# Designing an antibody Fv against a Vibrio PepSY domain-containing protein

A surface that mixes lysines and arginines with glutamate, polar groups and small nonpolar patches poses a chemical problem: a binder has to displace water without leaving buried charges unpaired. The site on this PepSY domain-containing protein from Vibrio was such a surface. All structures and binding outcomes here came from computation, and none was measured.

Target sequence: MNKWFLGLALAAIASSAIADVDVTIPKQRVVCESKQSIATFIKRKGVANKVKLPAGCKALDVKRRAEVIKRYSKLGYLEVKLNTGNRVYVDKDAIRRG

Starting Fv: VH: QVQLVQSGAEVKKPGSSVKVSCKASGGTFNNPDTSWVRQAPGQGLEWMGWIDSGDGDTNYAQKFQGRVIITADESSNTAYMELNSLKSEDTAVYYCAKDGTIFKDGDIDYTKNIYIIWGQGTMVTVSS VL: DIVLTQTPLSLPVSLGDQASISCRSSQSLLNIFGNSNLHWYLQKPGQSPKLLIYKASNRFSGVPDRFSGSGSGTDFTLKISRVEAEDLGVYFCSQNFNGPILTFGAGTKLELK

A model of the two together, with the target as the first chain:
């Protein structure tokens, strides 16, 4: 059951919805529209033959300030709210504090 | 094909609680989240809340905060919505809905919080 | 809250007519990925809602090509090129711009004259 590996049996790993963690996502880092898109990106980024970004992902053309909304630490990504109001997913290793 | 089957209609008295179940059968979505939406007779659709498939985190509409509890049981593929302190204004059909993944032209098109499968609805009548 | 305003609220038609339903959002639904987070549902009498159009213009699987969605940002339109009896019911627009938080338009009832 690969599609349900993170069901309700898992305890909440991080509860950061009320912790206003200010971060920056550098230029050229990838953000995605959905959990599935960012998960696909993370799975692919180690592949030697470069492939296109997954549908619903893009590399930022400028750095962006964001607030961490939720951490999916076991899955390797975060949900963040950009200062423009957009909610996106990003690799946990792609952000900087502040 | 995945289907969502909800528990049967209920008649409740004011002040009581109701718990509606929503069982997914015929397979599983890839990490689907569940929302609950209600519809009072002759009225539109009203979002009540949502549960994250990944960790069971919830988010509730302000109107229902403190009265609604949404849960899920991964082992049985069943989500639940409990509404407490029922009032006559809570008379409605209650729907569960799940998002999912669309495969289009060889690509995956993720439909996070776009509800592609809906349960048949559960009529809850609150009357004295 | 993002408010969705549908017009008209009632749309009487004859079978074979073209129908057009509008949904206006109180703020832009266009995200940084170029998608408008506006979706269309049909609810037939006694049934649950069914997805017709997602992300403004994409027909969901099995939806006939007489249904089309257009618009971006704040102004959206659902068109039915030739209304059939099975198209009668209430059409809702919905948005998910702020993640799990949804709002719906009040609905447009497509009904026979």
């Amino acid at each position: 059951m690969n599609k349900w590996f993170l069901g309700l049996a898992l305890a909440a790993i991080a509860s950061s919805a009320i912790a206003d963690v200010d971060v920056t996502i550098p230029k050229q880092r990838v953000v995605c529209e959905s959990k599935q898109s960012i998960a696909t990106f993370i799975k692919r980024k180690g592949v030697a033959n470069k492939v296109k970004l997954p549908a619903g992902c893009k590399a930022l053309d400028v750095k962006r300030r964001a607030e961490v909304i939720k951490r999916y630490s076991k899955l390797g990504y975060l949900e963040v709210k950009l200062n423009t109001g957009n909610r996106v997913y990003v690799d946990k290793d792609a952000i900087r504090r502040g | 094909q995945v289907q969502l089957v909800q528990s049967g209609a209920e008649v409740k008295k004011p002040g009581s609680s109701v718990k509606v179940s929503c069982k997914a059968s015929g397979g599983t979505f890839n990490n689907p989240d569940t929302s609950w939406v209600r519809q009072a007779p002759g009225q539109g659709l009203e979002w009540m809340g949502w549960i994250d498939s990944g960790d069971g985190d919830t988010n509730y509409a302000q109107k229902f905060q403190g009265r609604v509890i949404i849960t899920a049981d991964e082992s049985s593929n069943t989500a639940y919505m409990e509404l407490n302190s029922l009032k006559s204004e809570d008379t409605a059909v209650y729907y569960c809905a799940k998002d999912g993944t669309i495969f289009k032209d060889g690509d995956i098109d993720y439909t996070k919080n776009i509800y592609i499968i809906w349960g048949q609805g559960t009529m809850v009548t609150v009357s004295s | 809250d993002i408010v969705l305003t549908q017009t008209p609220l009632s749309l009487p038609v004859s079978l074979g007519d073209q129908a057009s339903i509008s949904c206006r959002s109180s703020q832009s639904l266009l995200n940084i990925f170029g998608n408008s987070n506006l979706h269309w549902y049909l609810q037939k009498p006694g049934q649950s809602p069914k997805l017709l159009i997602y992300k403004a213009s994409n027909r969901f699987s099995g939806v006939p090509d007489r249904f089309s969605g257009s618009g971006s940002g704040t102004d959206f339109t659902l068109k039915i090129s030739r209304v059939e009896a099975e198209d009668l019911g209430v059409y809702f627009c919905s948005q998910n711009f702020n993640g799990p938080i949804l709002t719906f338009g009040a609905g447009t009832k497509l009904e026979l004259k």

Residues are numbered sequentially along each chain, not by an antibody scheme.

## CDR-H2 and CDR-L1

Heavy-chain Ser53→Ala + Asp57→Glu left the modelled interaction about level with the starting design, and the pair was not kept. Position 53 had no lasting contact in either form. Glu57 preserved the aspartate's salt bridge to target Lys70 and also laid its longer side chain against that lysine.

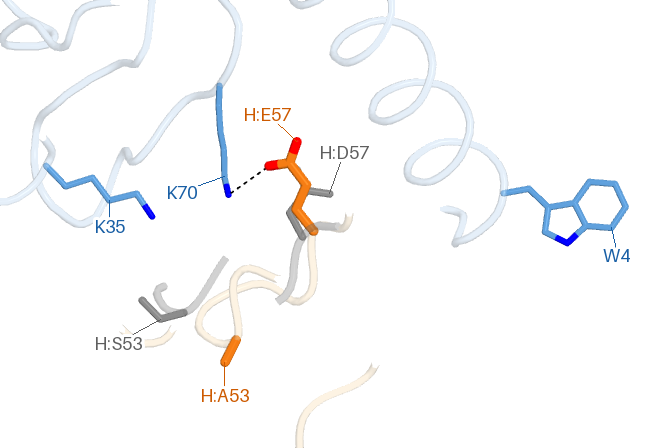
Heavy-chain Ser53→Ala + Asp57→Glu with target Lys35 and Lys70, old side chains in gray, new ones in orange and target residues in blue. Dashes in these pictures mark polar contacts in a single prediction; the text goes by what most predictions agree on, which may be fewer bonds.

Heavy-chain Asp57→Phe + light-chain Leu30→His gave a predicted loss. Phe57 rested against target Lys70 but could not pair with its charge, and His30 lacked the leucine's faint contact with target Asn86. The binder shifted, and light-chain Asn31 lost its hydrogen bond to target Glu33. The missing salt bridge was a plausible cause, though neither mutation was tested alone.

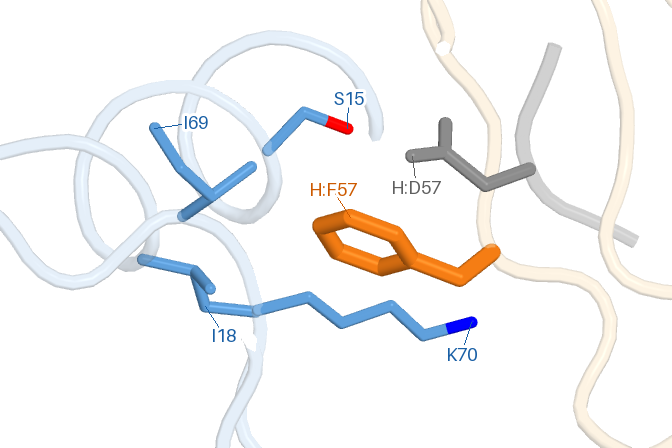
Heavy-chain Asp57→Phe with target Ile69 and Lys70.

With light-chain Phe33→Trp, the modelled interaction got weaker. The phenylalanine had nestled against target Val31, Cys32, Glu33, Gly56, Cys57, Lys58 and Val88. The larger ring may not have fitted there, but the variant could not be placed reliably, so its contacts remained unknown.

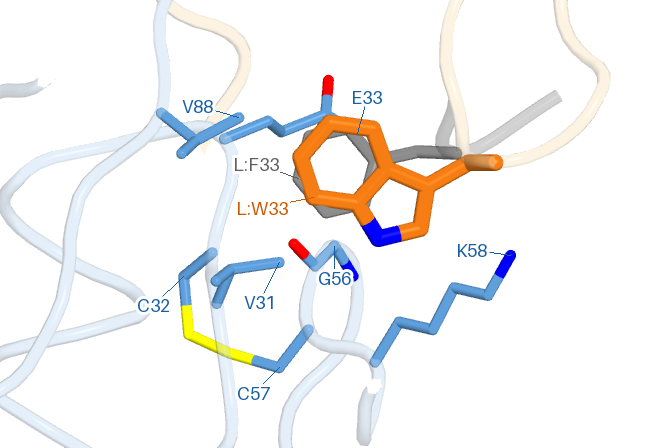
Light-chain Phe33→Trp with target Val31 to Glu33, Gly56 to Lys58, and Val88.

## The target strand from Gly85 to Tyr89

Light-chain Asn98→Asp brought a predicted gain. In CDR-L3, the asparagine had only grazed target Gly85 and Arg87, whereas the aspartate formed salt bridges with target Lys81 and Arg87. Amide and carboxylate are nearly the same shape, so the benefit probably came from placing a negative charge beside these basic residues. This variant became the best design so far.

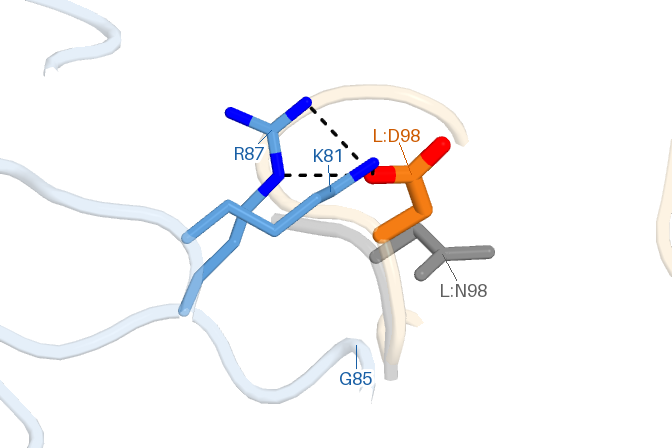
Light-chain Asn98→Asp with target Lys81, Gly85 and Arg87.

On that background, light-chain Leu30→Gly made no clear difference to predicted binding and was not kept. A glancing contact with target Asn86 became a backbone hydrogen bond. However, light-chain Ile32 stopped resting against that asparagine, and target Glu33 lost its hydrogen bond from light-chain Asn31 while gaining a like-charged neighbour in heavy-chain Asp109. These effects may have cancelled.

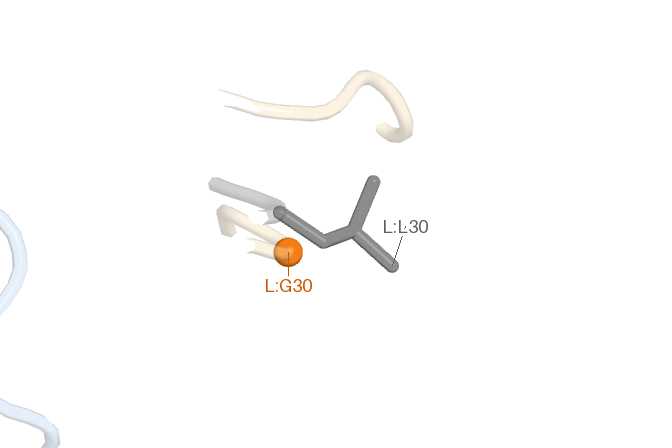
Light-chain Leu30→Gly, with no target residue near enough to be drawn.

Heavy-chain Asp109→Tyr + Lys112→His made the modelled interaction stronger. In CDR-H3, Asp109 had lacked a stable partner, while Tyr109 hydrogen-bonded to target Glu33 and lay against target Glu33, Ala55 and Gly56. His112 kept the lysine's contact with target Tyr89 and also met target Ser34. Nearby, light-chain Ile32 traded packing against target Asn86 for Arg64, and light-chain Asn31 lost its bond to target Glu33. The tyrosine's ring and hydroxyl seemed suited to this partly polar patch, but the credit could not be divided. Both mutations joined light-chain Asp98 in the best design so far.

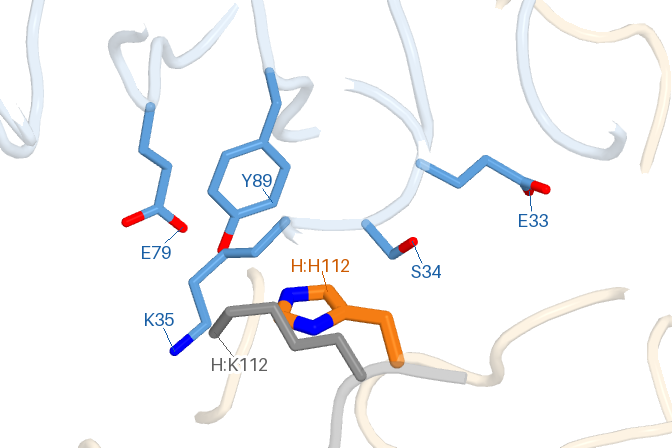
Heavy-chain Lys112→His with target Ser34, Lys35 and Tyr89.

## Around target Lys35 and Glu33

Heavy-chain Asp33→Tyr + Asp52→Ile produced a large predicted loss. Both aspartates had formed salt bridges with target Lys35, and Asp52 also with target Lys70. Tyr33 hardly reached the target, and Ile52 offered Lys35 only a nonpolar surface. Heavy-chain Asp55 and Asp57 took up the pairing with target Lys35, with Asp55 leaving target Lys70, but this apparently could not replace the removed charges.

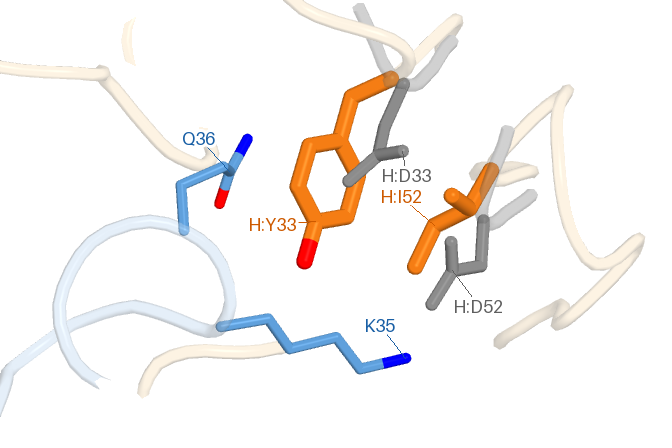
Heavy-chain Asp33→Tyr + Asp52→Ile with target Lys35 and Gln36, the old binder laid onto the new pose.

After light-chain Phe33→Thr, the modelled interaction was much weaker. Threonine touched and hydrogen-bonded to target Glu33 but gave up the ring's contacts with target Val31, Cys32, Cys57, Lys58 and Val88. Heavy-chain Tyr109 also lost its packing against target Glu33. A new hydrogen bond seemed poor compensation for so much uncovered surface.

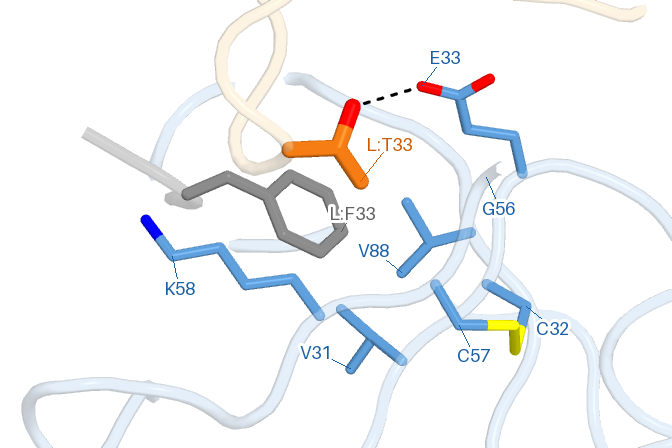
Light-chain Phe33→Thr with target Val31 to Glu33, Gly56 to Lys58, and Val88.

Light-chain Phe33→Val also led to a large predicted loss. Valine reached target Glu33, Gly56, Cys57 and Lys58 but missed Val31, Cys32 and Val88. The binder moved, and heavy-chain Tyr109 came away from target Glu33 and Gly56. Together with the tryptophan and threonine results, this suggested that the patch needed phenylalanine's size and flat shape as well as its hydrophobicity.

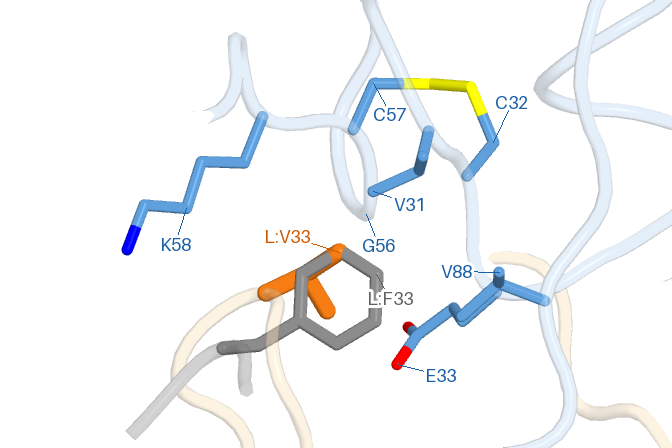
Light-chain Phe33→Val with target Val31 to Glu33, Gly56 to Lys58, and Val88.

## CDR-H3 and CDR-L3

Heavy-chain His112→Tyr weakened the modelled interaction. The tyrosine stayed against target Ser34 but exchanged target Tyr89 for Glu33. Neighbouring loop residues found new contacts, including a hydrogen bond from heavy-chain Thr111 to target Gln36, yet heavy-chain Tyr109 lost its hold on target Glu33 and Ala55. The bigger ring may have competed with Tyr109 for room beside the glutamate.

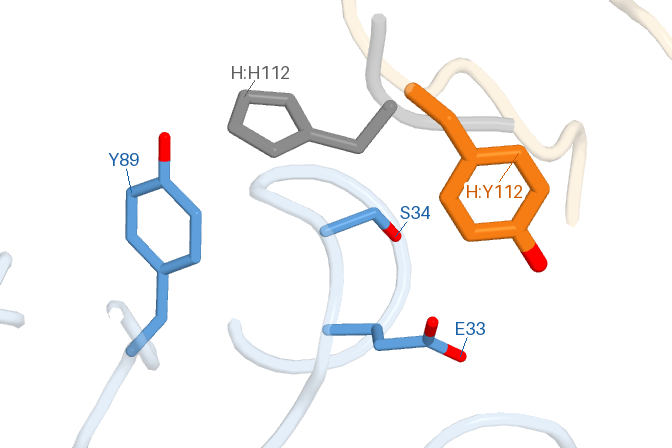
Heavy-chain His112→Tyr with target Glu33, Ser34 and Tyr89.

Heavy-chain Tyr110→Met + light-chain Gly99→Arg resulted in a predicted loss. Methionine retained the tyrosine's contact with target Gln36. Where the glycine had merely brushed target Arg87, Arg99 made a backbone hydrogen bond to it and a salt bridge to target Glu79. Meanwhile, heavy-chain Tyr109 parted from target Glu33, and light-chain Ile32 from target Arg64. Those disruptions may have outweighed an attractive new charge pair.

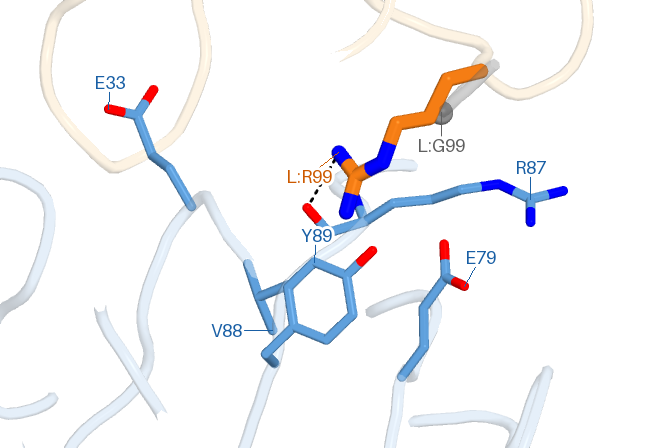
Light-chain Gly99→Arg with target Glu79, Arg87 and Tyr89.

For heavy-chain Tyr109→Arg, the predicted loss was large. The tyrosine's hydrogen bond and packing gave way to a marginal contact with target Ala55, and the arginine formed no salt bridge with target Glu33 despite their opposite charges. The binder settled differently, separating heavy-chain Asp52 from target Lys70 and light-chain Ile32 from target Arg64. The ring had probably helped to position the Fv.

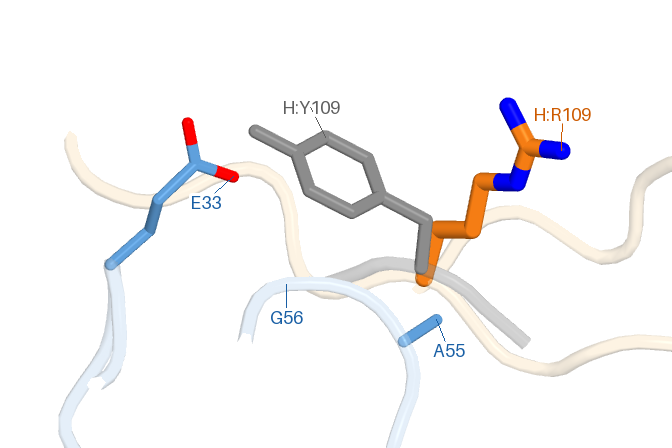
Heavy-chain Tyr109→Arg with target Glu33, Ala55 and Gly56.

Light-chain Phe97→Ile + Gly99→Ser left the modelled interaction weaker. Phe97 had lain against target Gly85 and Asn86, which isoleucine only skimmed, while Ser99 added a backbone hydrogen bond to target Arg87. A flat ring can cover the exposed backbone at a glycine, so its removal was the likelier cause, although the mutations were not separated.

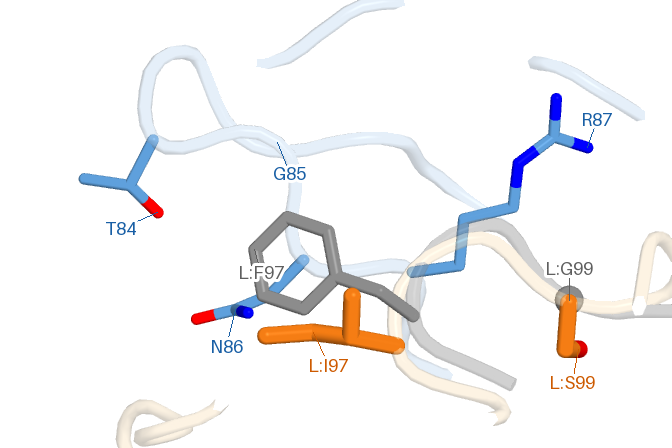
Light-chain Phe97→Ile + Gly99→Ser with target Thr84, Gly85, Asn86 and Arg87.

## The charged contacts and their neighbours

Heavy-chain Asp55→Tyr + light-chain Phe33→Gln caused a large predicted loss. The variant removed both a salt-bridge partner of target Lys70 and the ring covering the patch around target Val31 and Val88. No trustworthy arrangement of the complex emerged, so new contacts could not explain the result.

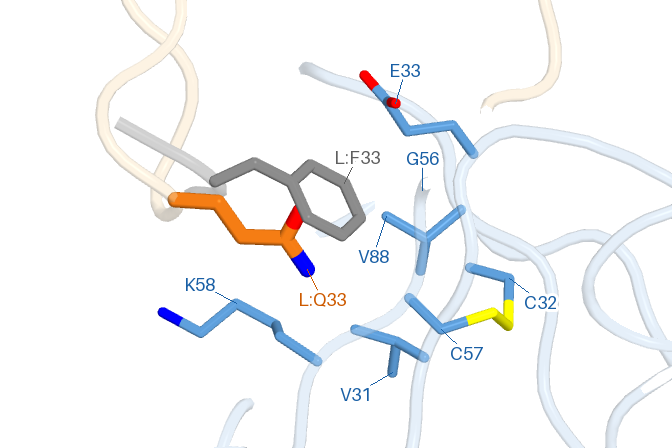
Light-chain Phe33→Gln with target Val31 to Glu33, Gly56 to Lys58, and Val88, the variant laid onto the earlier design's pose.

With heavy-chain Asp107→Gly + light-chain Lys55→Ile, the modelled interaction got much weaker. Position 107 stayed peripheral, brushing target Lys52 before and Ala55 afterwards. In CDR-L2, Lys55 had formed a salt bridge with target Glu33, whereas isoleucine found no lasting partner. Light-chain Asn31 and Asn35 hydrogen-bonded to the glutamate instead, and heavy-chain His112 left target Ser34 and Tyr89. Neutral amides probably substituted poorly for a countercharge, though the glycine may also have loosened CDR-H3.

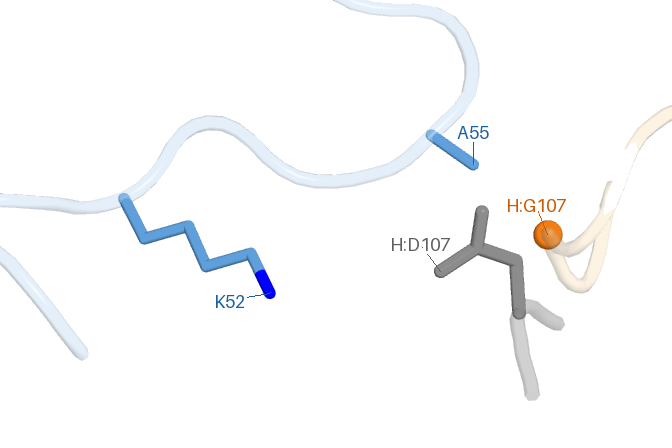
Heavy-chain Asp107→Gly with target Lys52 and Ala55.

Heavy-chain Asp52→Tyr + light-chain Pro100→Phe came out as a predicted loss. Phe100 lay against target Glu79, Arg87 and Tyr89, where proline had scarcely met Arg87. Tyr52, however, replaced salt bridges to target Lys35 and Lys70 with simple packing against Lys35. Heavy-chain Asp55 and Asp57 paired with that lysine in place of heavy-chain Asp33, and heavy-chain His112 lost target Tyr89. The disturbed charge network plausibly cost more than the new ring supplied.

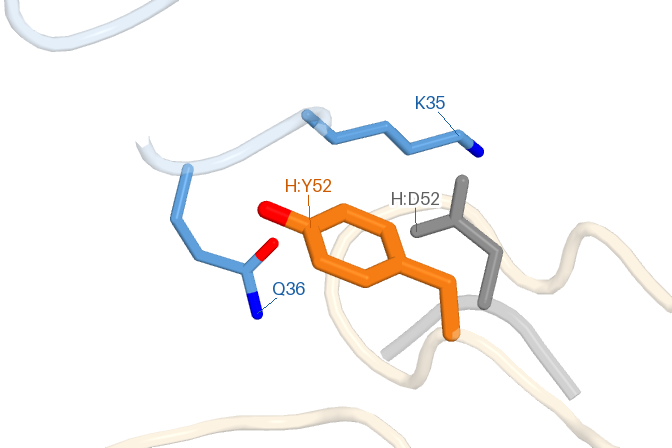
Heavy-chain Asp52→Tyr with target Lys35 and Gln36, the old binder laid onto the new pose.

## The whole interface

The best design overall carried light-chain Asn98→Asp and heavy-chain Asp109→Tyr + Lys112→His. It showed a large predicted gain over the start, and its interface was modelled with confidence.

Final Fv: VH: QVQLVQSGAEVKKPGSSVKVSCKASGGTFNNPDTSWVRQAPGQGLEWMGWIDSGDGDTNYAQKFQGRVIITADESSNTAYMELNSLKSEDTAVYYCAKDGTIFKDGDIYYTHNIYIIWGQGTMVTVSS VL: DIVLTQTPLSLPVSLGDQASISCRSSQSLLNIFGNSNLHWYLQKPGQSPKLLIYKASNRFSGVPDRFSGSGSGTDFTLKISRVEAEDLGVYFCSQNFDGPILTFGAGTKLELK

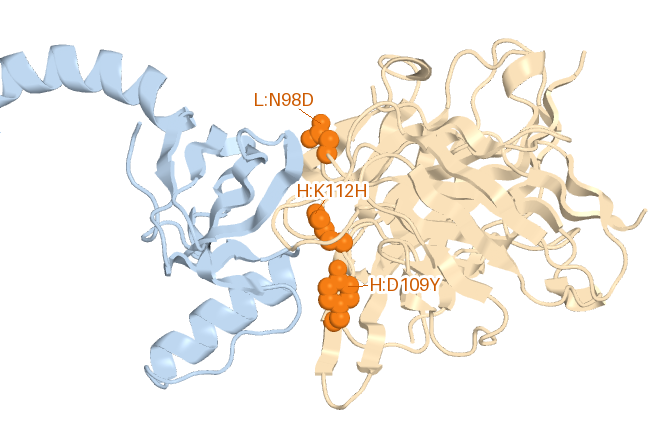
The final complex, with the target in pale blue, the binder in pale orange and side chains that differ from the start as orange spheres.

The predictions favored complementary charges: acids at heavy-chain positions 33, 52, 55 and 57 facing target Lys35 and Lys70, light-chain Asp98 facing target Lys81 and Arg87, and light-chain Lys55 facing target Glu33. Of these, only Asp98 was isolated by a single mutation, and glutamate appeared acceptable at heavy-chain position 57.

They also favored rings of particular sizes. The clearest cases were light-chain Phe33 on the patch around target Val31 and Val88, heavy-chain Tyr109 at target Glu33, and heavy-chain His112 against target Ser34 and Tyr89. Light-chain Phe97 over target Gly85 and Asn86 probably belonged with them.

The predictions argued against shrinking or enlarging light-chain Phe33, replacing paired charges with bulky neutral side chains, and adding contacts at the expense of heavy-chain Tyr109's hold on target Glu33.